# Side-chain swaps in an antibody Fv directed at a YlxR domain-containing protein

The target is a YlxR domain-containing protein from Bacillota: MKQKKVPLRKCVASQEMMPKKELIRIVRTPAGEVVIDLTGKKSGRGAYICGKLECFKLAQKTKALDRALKVPVSQEIYEQLARDFISVEEQFLAAKEASDDE

The starting binder is an antibody Fv with these VH and VL chains: VH: QVQLVQSGGGVVQPRRSLRLSCAASGFTVSDYNMHWVRQAPGKGLEWVAVIYIFRGKKYYADSVKGRFTVSRDNSKNTLYLQMNSLRAEDTSVYYCAREGVDDDEEEPATLRFDTWGQGTLVTVSS VL: QPVLTQPPSASGSPGQRVTISCSGSSSNFGDIGANWYQQLPGTAPKLLIYSDNKRPSGVPDRFSGSKSGTSASLAISGLQSEDEAVYYCAALDDKHYFEIVFGGGTKLTVL

Predicted structure:
């Protein structure tokens, strides 16, 4: 019948294609906030970043979120996003490890 | 403006080595995923290798894995392909290519090469 | 292993419309973005269409792309003699997400 799709997205920082479940969605909400969206259901324009602190640092260096979310993103906001990621990193790494063979 | 200029090709005997160079101008090579694509004479295009922005991760086609190494030198803004243990079937025009940057959630997902070098012929013959 | 199948040749007269097909062997091809490259004789490939139907800056709108099911199509309207080239479709490999698979190429002749 149908094969199950593997939804793919590109990490806007690393530009690496990967399964969506290995990525963290960053959203610009209608209210103008730029936040992590753990559920994938927050309203607004989204972008995906691989769930590693290094990818948040790379995004900051390259202004990847400014480009992807079509809004200026301050260095302060990039730093806050990295801190917010650290607070949820254990949960994300557990999900990613369940999907990796190696 | 944005340009990739290749060098380093030539005629080489089997089991020897050769290094190809791909100099970038108009952009910083380490800000993009960079690829090598080859084309045997009279044949189609074959993807060869990529070096990623992130951690300089490298991936290779099965046909060259273990023999070829992609690398970059950021101080020279240059991409390289080191080709060891060359075989007759490696005879091709080798292109370096820059992967275009995606910046939204749009489907379908794609990898595209928006800038190509002029090509460098490598001939492996006895 | 994934295969993108193109006819080896196509032809048309100046001013006419020609289409070039690209069939994916995997059922997932319909969900993977298809790209098209033009290779003029003696030159490097040039990106013509990406994400099924998008044109980079500088590509005339007489080049268009579409995809339906596991088949992608490149259409060239208002055919010109300088369109004589080899056209390649390409897509992400559905097993190795870092690898690009190319079709075998279609040689377009303008009669």
């Amino acid at each position: 019948m149908k094969q199950k799709k593997v939804p793919l997205r590109k990490c806007v920082a690393s530009q690496e294609m990967m399964p969506k479940k290995e990525l963290i969605r960053i959203v610009r909400t209608p209210a103008g906030e730029v936040v992590i969206d753990l559920t994938g259901k927050k309203s607004g324009r989204g972008a995906y970043i691989c769930g590693k602190l290094e990818c948040f640092k790379l995004a900051q260096k390259t202004k990847a979120l400014d480009r992807a979310l079509k809004v200026p993103v301050s260095q302060e906001i990039y730093e806050q996003l990295a801190r917010d990621f650290i607070s949820v990193e254990e949960q994300f790494l557990a999900a990613k490890e369940a999907s990796d063979d190696e | 403006q944005v340009q990739l200029v290749q060098s380093g090709g030539g005629v080489v005997q089997p089991r020897r080595s050769l290094r190809l160079s791909c100099a970038a101008s108009g952009f910083t090579v380490s800000d993009y995923n960079m690829h090598w694509v080859r084309q045997a004479p009279g044949k189609g295009l074959e993807w060869v290798a990529v070096i990623y922005i992130f951690r300089g991760k490298k991936y290779y086609a099965d046909s060259v894995k273990g023999r070829f190494t992609v690398s970059r030198d950021n101080s020279k803004n240059t991409l390289y392909l080191q080709m060891n243990s060359l075989r007759a079937e490696d005879t091709s025009v080798y292109y370096c290519a820059r992967e275009g940057v995606d910046d939204d959630e749009e489907e379908p997902a794609t990898l595209r090469f928006d800038t190509w070098g002029q090509g460098t012929l490598v001939t492996v013959s006895s | 292993q994934p295969v993108l199948t193109q006819p080896p040749s196509a032809s048309g007269s100046p001013g006419q419309r020609v289409t070039i097909s690209c069939s994916g062997s995997s059922s997932n091809f319909g969900d993977i973005g298809a790209n098209w490259y033009q290779q003029l004789p003696g030159t490097a490939p040039k990106l013509l269409i990406y994400s099924d139907n998008k044109r980079p800056s500088g590509v005339p709108d007489r080049f268009s792309g579409s995809k339906s099911g596991t088949s992608a199509s490149l259409a060239i309207s208002g055919l010109q003699s300088e369109d004589e080239a080899v056209y390649y479709c390409a897509a992400l490999d559905d097993k190795h997400y870092f690898e690009i698979v190319f079709g075998g190429g279609t040689k377009l002749t303008v009669l």

Residues are numbered sequentially along each chain, not by an antibody convention. Every structure and every effect on binding described here is computed, not measured.

The site includes the target strand residues L8 to K10, Q15 to P19, R25 and R45 to Y48, loop residues such as K5 and S14, and the helical E54, C55, L58, R67 and A68. At the outset, CDR-H2 lies against the region of target E16 and E54, the acidic CDR-H3 meets target K10, R25 and R67, and VL reaches target K5, L8 and M17. Each trial modifies the best design so far, the incumbent, and is judged against it.

## Trial 1: VL L92F

Taken alone, VL L92F is predicted to bind more tightly than the starting design. Leucine at this CDR-L3 position touches target M17, whereas phenylalanine also reaches target L8. The larger ring probably covers more of this hydrophobic patch, and the variant becomes the incumbent.

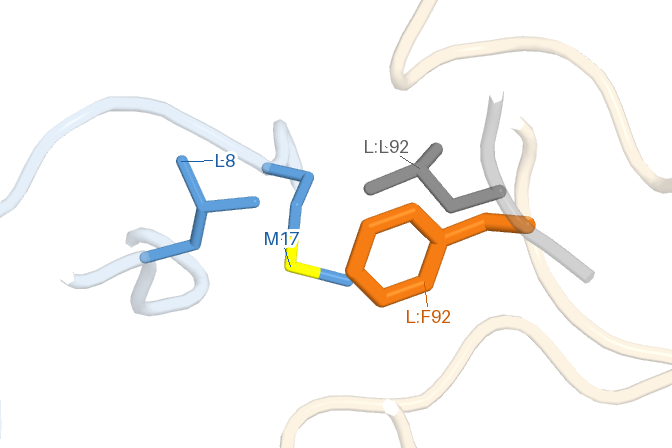
VL L92F beside target L8 and M17, with the old side chain in gray, the new one in orange and target residues in blue. Here and below, any dashes link polar atoms that lie close in one sampled model; a bond that most other predictions lack is treated as absent in the text.

## Trial 2: VH N33D + VH E105R + VH A109E + VL D31K

With these swaps, predicted affinity falls sharply. In the incumbent, VH N33 hydrogen-bonds to the backbone of target Q15, VH A109 rests on target M17, and VH E105 and VL D31 form salt bridges with target R25 and K5, respectively. The variant cannot be placed reliably. Reversing both acids plausibly turns attraction into repulsion, but no swap is isolated, and none is kept.

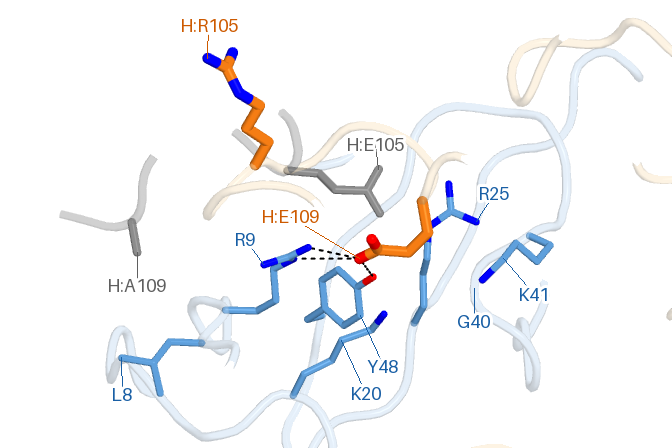
VH E105R + VH A109E, with target residues including L8, R9, R25 and Y48.

## Trial 3: VH N33H + VH V101E

It would seem from the prediction that VH N33H + VH V101E leaves affinity far lower. The variant has no dependable binding geometry and is discarded. Histidine may not reproduce the bond from VH N33 to the target Q15 backbone, while glutamate puts a charge where VH V101 makes nonpolar contact with target Q15 and R67.

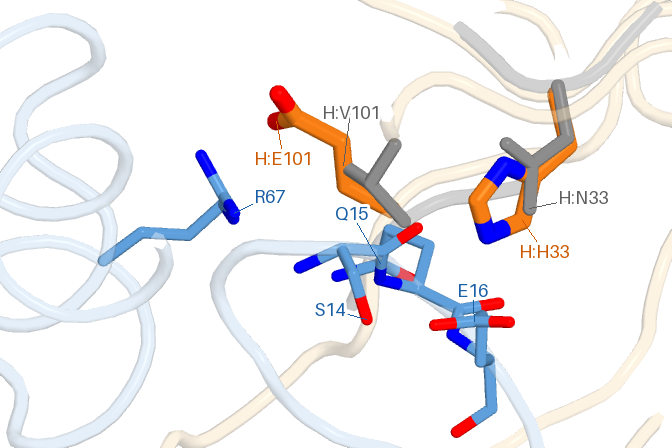
VH N33H + VH V101E overlaid on the earlier design's pose, with target S14, Q15, E16 and R67.

## Trial 4: VH E99Q + VH G100P

The VH E99Q + VH G100P variant shows essentially unchanged computed binding. In CDR-H3, VH Q99 exchanges the salt bridge with target K10 for a hydrogen bond to the target Q15 backbone, and VH P100, like the glycine, only grazes the target. VH D102 now pairs with target K10, although the positive VH R112 also comes near it. Gains and losses may cancel, and the incumbent stands.

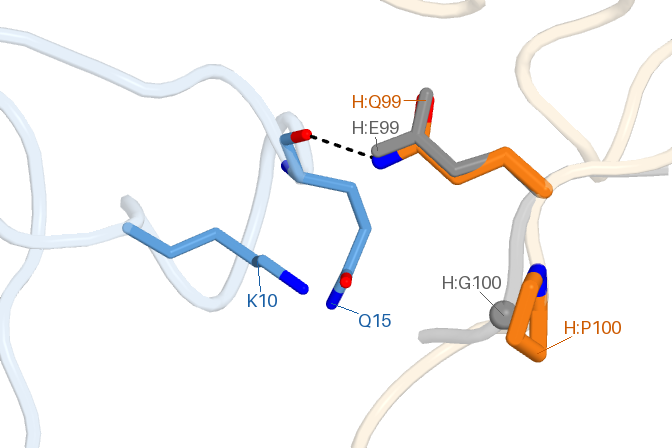
VH E99Q + VH G100P near target K10 and Q15.

## Trial 5: VH D104W

On its own, VH D104W may well bind as tightly as the incumbent, according to the prediction. The aspartate's salt bridge with target R45 gives way to tryptophan lying against the same residue. Arginine offers both a charge and a flat surface, so the two interactions may be of similar value. The swap is not adopted.

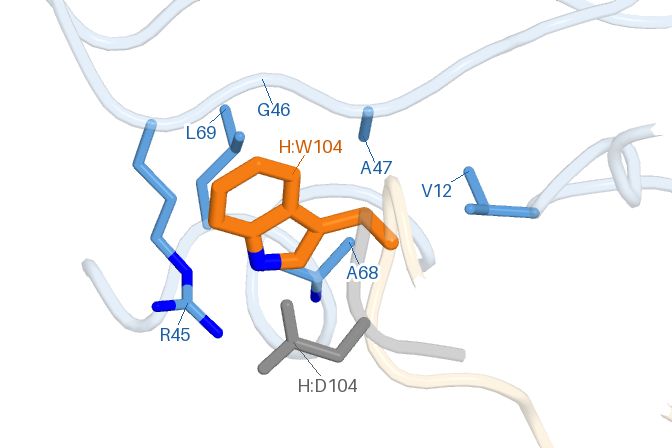
VH D104W with target R45 and nearby V12, G46, A47, A68 and L69.

## Trial 6: VH F54L + VH E99Q

Under this pair of swaps, modelled affinity improves. In CDR-H2, VH L54 retains contact with target S14 and E54 but gives up the ring's contacts with target E16 and C55. VH Q99 again bonds to the target Q15 backbone, and VH L111 settles against target M17. Since VH E99Q was also part of a neutral pair, leucine may be the better fit, but neither swap is tested alone. Both are carried forward.

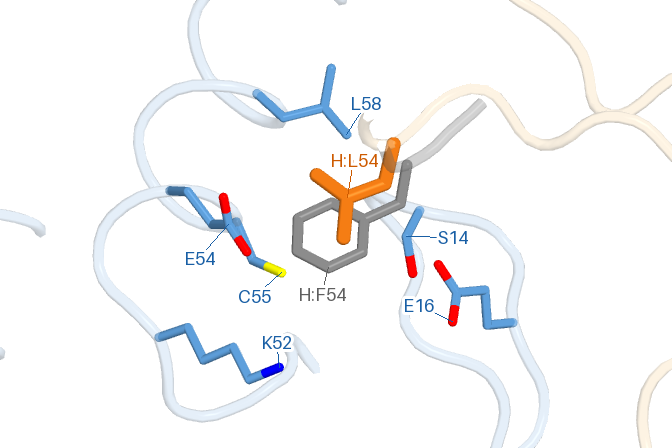
VH F54L among target S14, E16, K52, E54, C55 and L58.

## Trial 7: VH L54T + VH D102L

VH L54T + VH D102L appears to leave predicted affinity much lower, and no trustworthy complex emerges. Threonine offers less nonpolar surface to target S14 and E54 than leucine does. VH D102, whose backbone bonds to target K10 in the incumbent, loses the charge that complements that lysine. Either change could be responsible, and both are dropped.

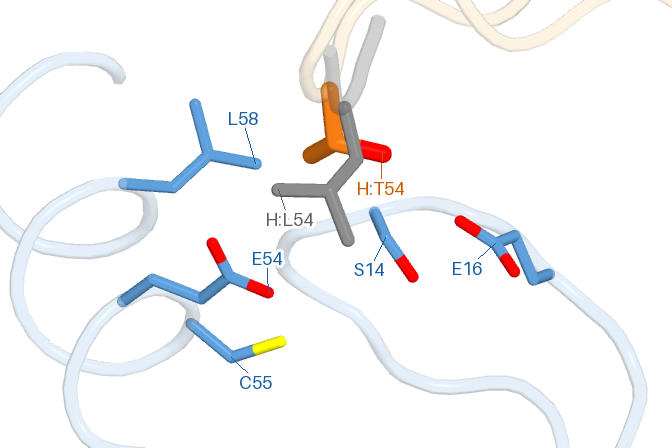
VH L54T superimposed on the earlier design's pose, with target S14, E16, E54, C55 and L58.

## Trial 8: VH L54G + VH D103N + VL N28D + VL D31S

This variant shows far poorer computed binding and is set aside. Its position on the target is uncertain, so only the old contacts inform us. The swaps remove the VH L54 side chain, neutralize VH D103 beside target V12, add a charge at the marginal VL N28, and take away the acid with which VL D31 pairs with target K5. Their separate costs are unknown.

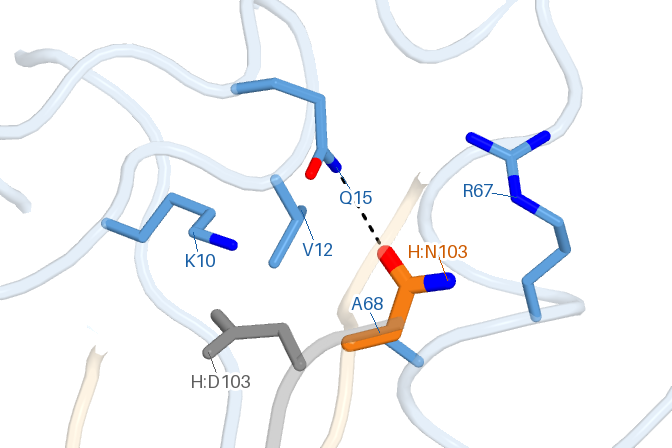
VH D103N with target K10, V12, Q15, R67 and A68.

## Trial 9: VH E107P

By itself, VH E107P is expected to bind more tightly than the incumbent. The glutamate has no persistent partner, whereas proline lies against target R9, and the adjacent VH E106 gains a salt bridge to that arginine. Proline restricts the backbone and may hold CDR-H3 in a shape that presents both residues. The swap is retained.

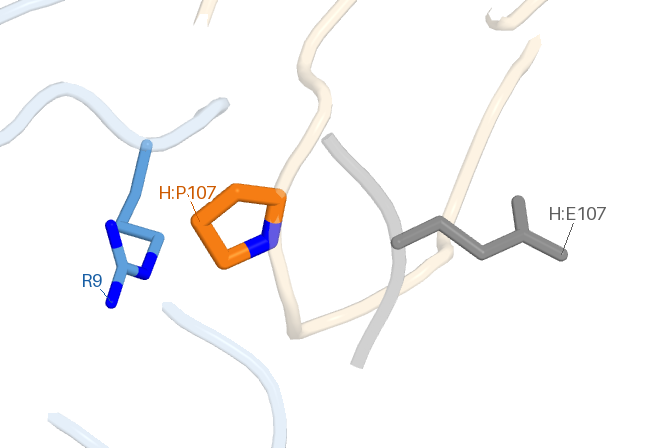
VH E107P next to target R9.

## Trial 10: VH R55E + VH V101R + VH D102V + VL F92L

Here predicted affinity worsens markedly. VH E55 loses the arginine's salt bridge with target E54, VH R101 brings a positive charge close to target R67, and VH V102 abandons target K10 and Q15. VL L92 keeps target M17 but no longer reaches L8. Poorer charge complementarity is a likely contributor, though the effects cannot be separated, and the incumbent remains.

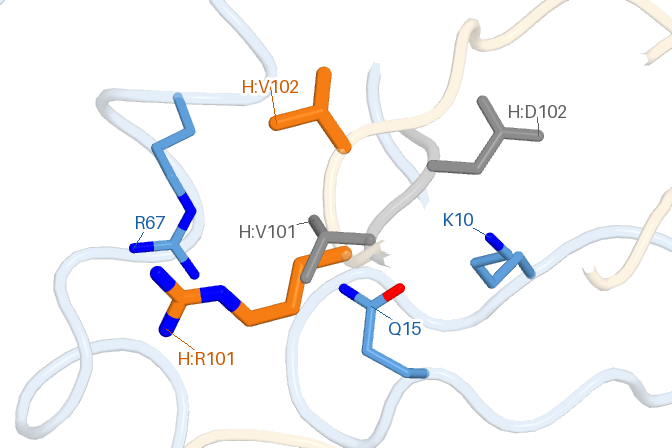
VH V101R + VH D102V with target K10, Q15 and R67.

## Trial 11: VH N33G

The prediction suggests that VH N33G leaves affinity lower. This CDR-H1 asparagine bonds to the backbone of target S14 and Q15, while glycine keeps only a main-chain bond to Q15. VH D102 also loses its salt bridge with target K10 and its bond to target Q15. The amide therefore seems to steady neighboring contacts as well as its own, and asparagine stays.

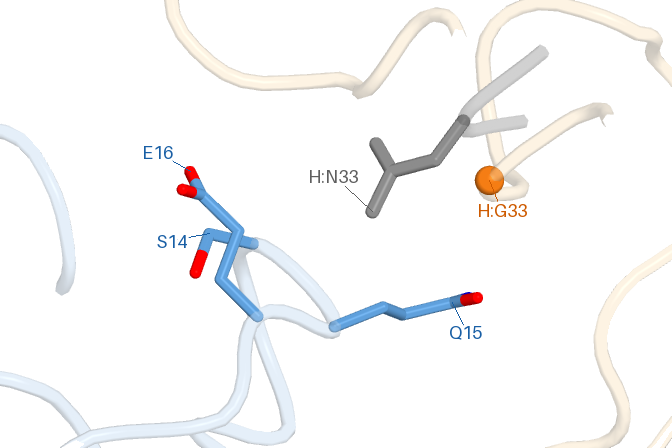
VH N33G beside target S14, Q15 and E16.

## Trial 12: VH D102L + VH D103I + VH E105S + VH P107G

This variant shows much weaker modelled binding, with no credible placement, and is not kept. In the incumbent, VH D102, D103 and E105 form salt bridges with target K10, R67 and R25, respectively, and VH P107 touches target R9. Removing the acids while making the loop more flexible probably deprives CDR-H3 of both charge pairing and shape.

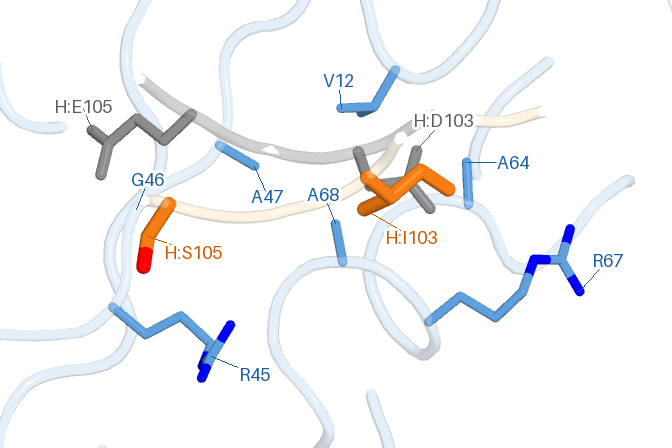
VH E105S + VH D103I with target residues including V12, R45, G46, R67 and A68.

## Trial 13: VH Y52L + VH V101L + VH A109I + VL F92A

Taken together, these swaps may well give tighter binding than the incumbent, as modelled. VH L52 preserves contact with target E16, and VH L101 with target Q15 and R67. VH I109 extends beyond target M17 to R9 and K10. VL A92 all but withdraws, yet VL I32 now covers target L8 and M17, suggesting that this patch can be served from more than one position. Although VH D103 and L111 lose some contacts, the whole set is carried forward, with no single swap credited.

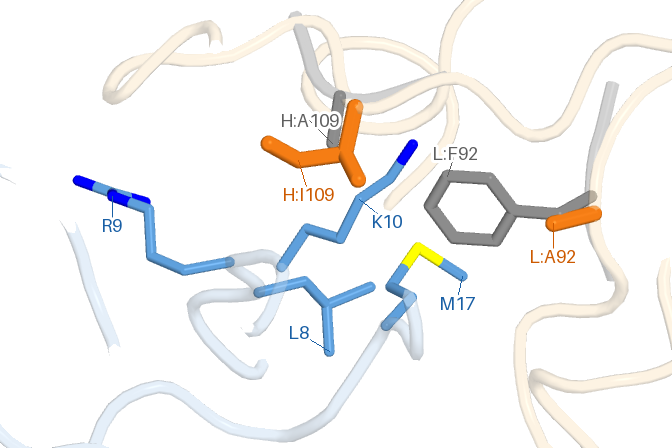
VH A109I + VL F92A with target L8, R9, K10 and M17.

## Trial 14: VH L101W + VH L111M + VL I32F + VL Y97I

With this combination, computed affinity drops steeply, and the complex is too uncertain to interpret. Aromatic rings may crowd the places where VH L101 meets target Q15 and R67 and where VL I32 meets target L8 and M17. Isoleucine may also fail to span target L8 and M17 to P19 as VL Y97 does, whereas VH L111 had little contact to lose. The incumbent is unchanged.

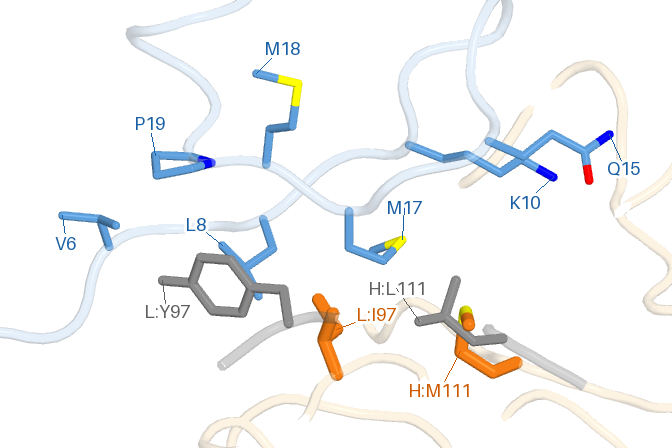
VL Y97I + VH L111M with target residues including L8, K10, Q15, M17, M18 and P19.

## Trial 15: VL D31I + VL Y97I

VL D31I + VL Y97I would seem to leave predicted affinity far lower. VL I31 touches target L8 but forfeits the salt bridge with target K5, and VL I97 retains only target M17 from the tyrosine's broad footprint. VH N33 and Q99 also lose bonds to the backbone of target S14 and Q15, respectively, suggesting that the disturbance spreads across the interface. Neither swap is kept.

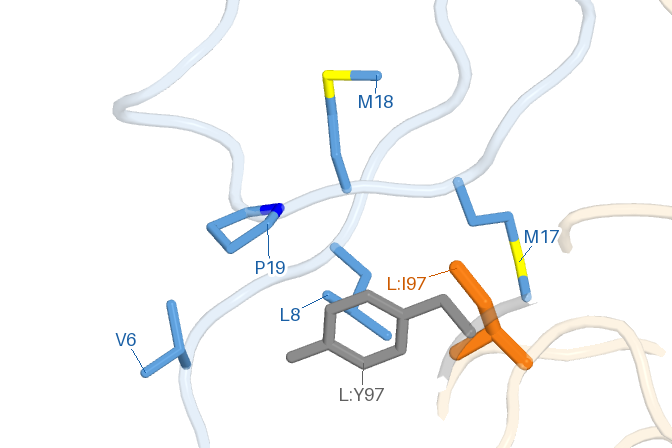
VL Y97I with target V6, L8, M17, M18 and P19.

## The resulting design

The best design overall comes from trial 13 and is predicted to bind far better than the start, with a confidently modelled interface. It carries VH Y52L + F54L + E99Q + V101L + E107P + A109I and VL L92A.

Its sequences are: VH: QVQLVQSGGGVVQPRRSLRLSCAASGFTVSDYNMHWVRQAPGKGLEWVAVILILRGKKYYADSVKGRFTVSRDNSKNTLYLQMNSLRAEDTSVYYCARQGLDDDEEPPITLRFDTWGQGTLVTVSS VL: QPVLTQPPSASGSPGQRVTISCSGSSSNFGDIGANWYQQLPGTAPKLLIYSDNKRPSGVPDRFSGSKSGTSASLAISGLQSEDEAVYYCAAADDKHYFEIVFGGGTKLTVL

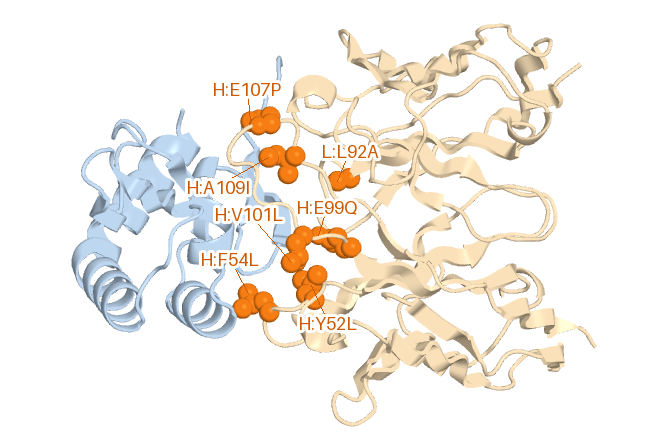
The whole final complex, with the target in pale blue, the binder in pale orange and side chains that differ from the start as orange spheres.

## What the target asks of a binder

The predictions favor acids facing the target's basic residues: VH D102 for K10, VH D103 for R67, VH E105 for R25, VH E106 for R9 and VL D31 for K5. VH R55 supplies the opposite pairing with target E54. The backbone of target S14 and Q15 is served by the amides VH N33 and Q99, and proline at VH 107 suits target R9.

For packing, they favor medium aliphatic side chains at VH 52, 54, 101 and 109, with VL I32 and the aromatic VL Y97 covering the patch around target L8 and M17. VL 92 can be small in that setting, and VH 104 accepts aspartate or tryptophan.

The predictions argue against replacing VH N33, removing or reversing the paired charges, shrinking VH L54 or VL Y97, and placing charged or very bulky residues at VH 101. Among these warnings, only VH N33G was tested alone, so the rest are inferences from combined swaps.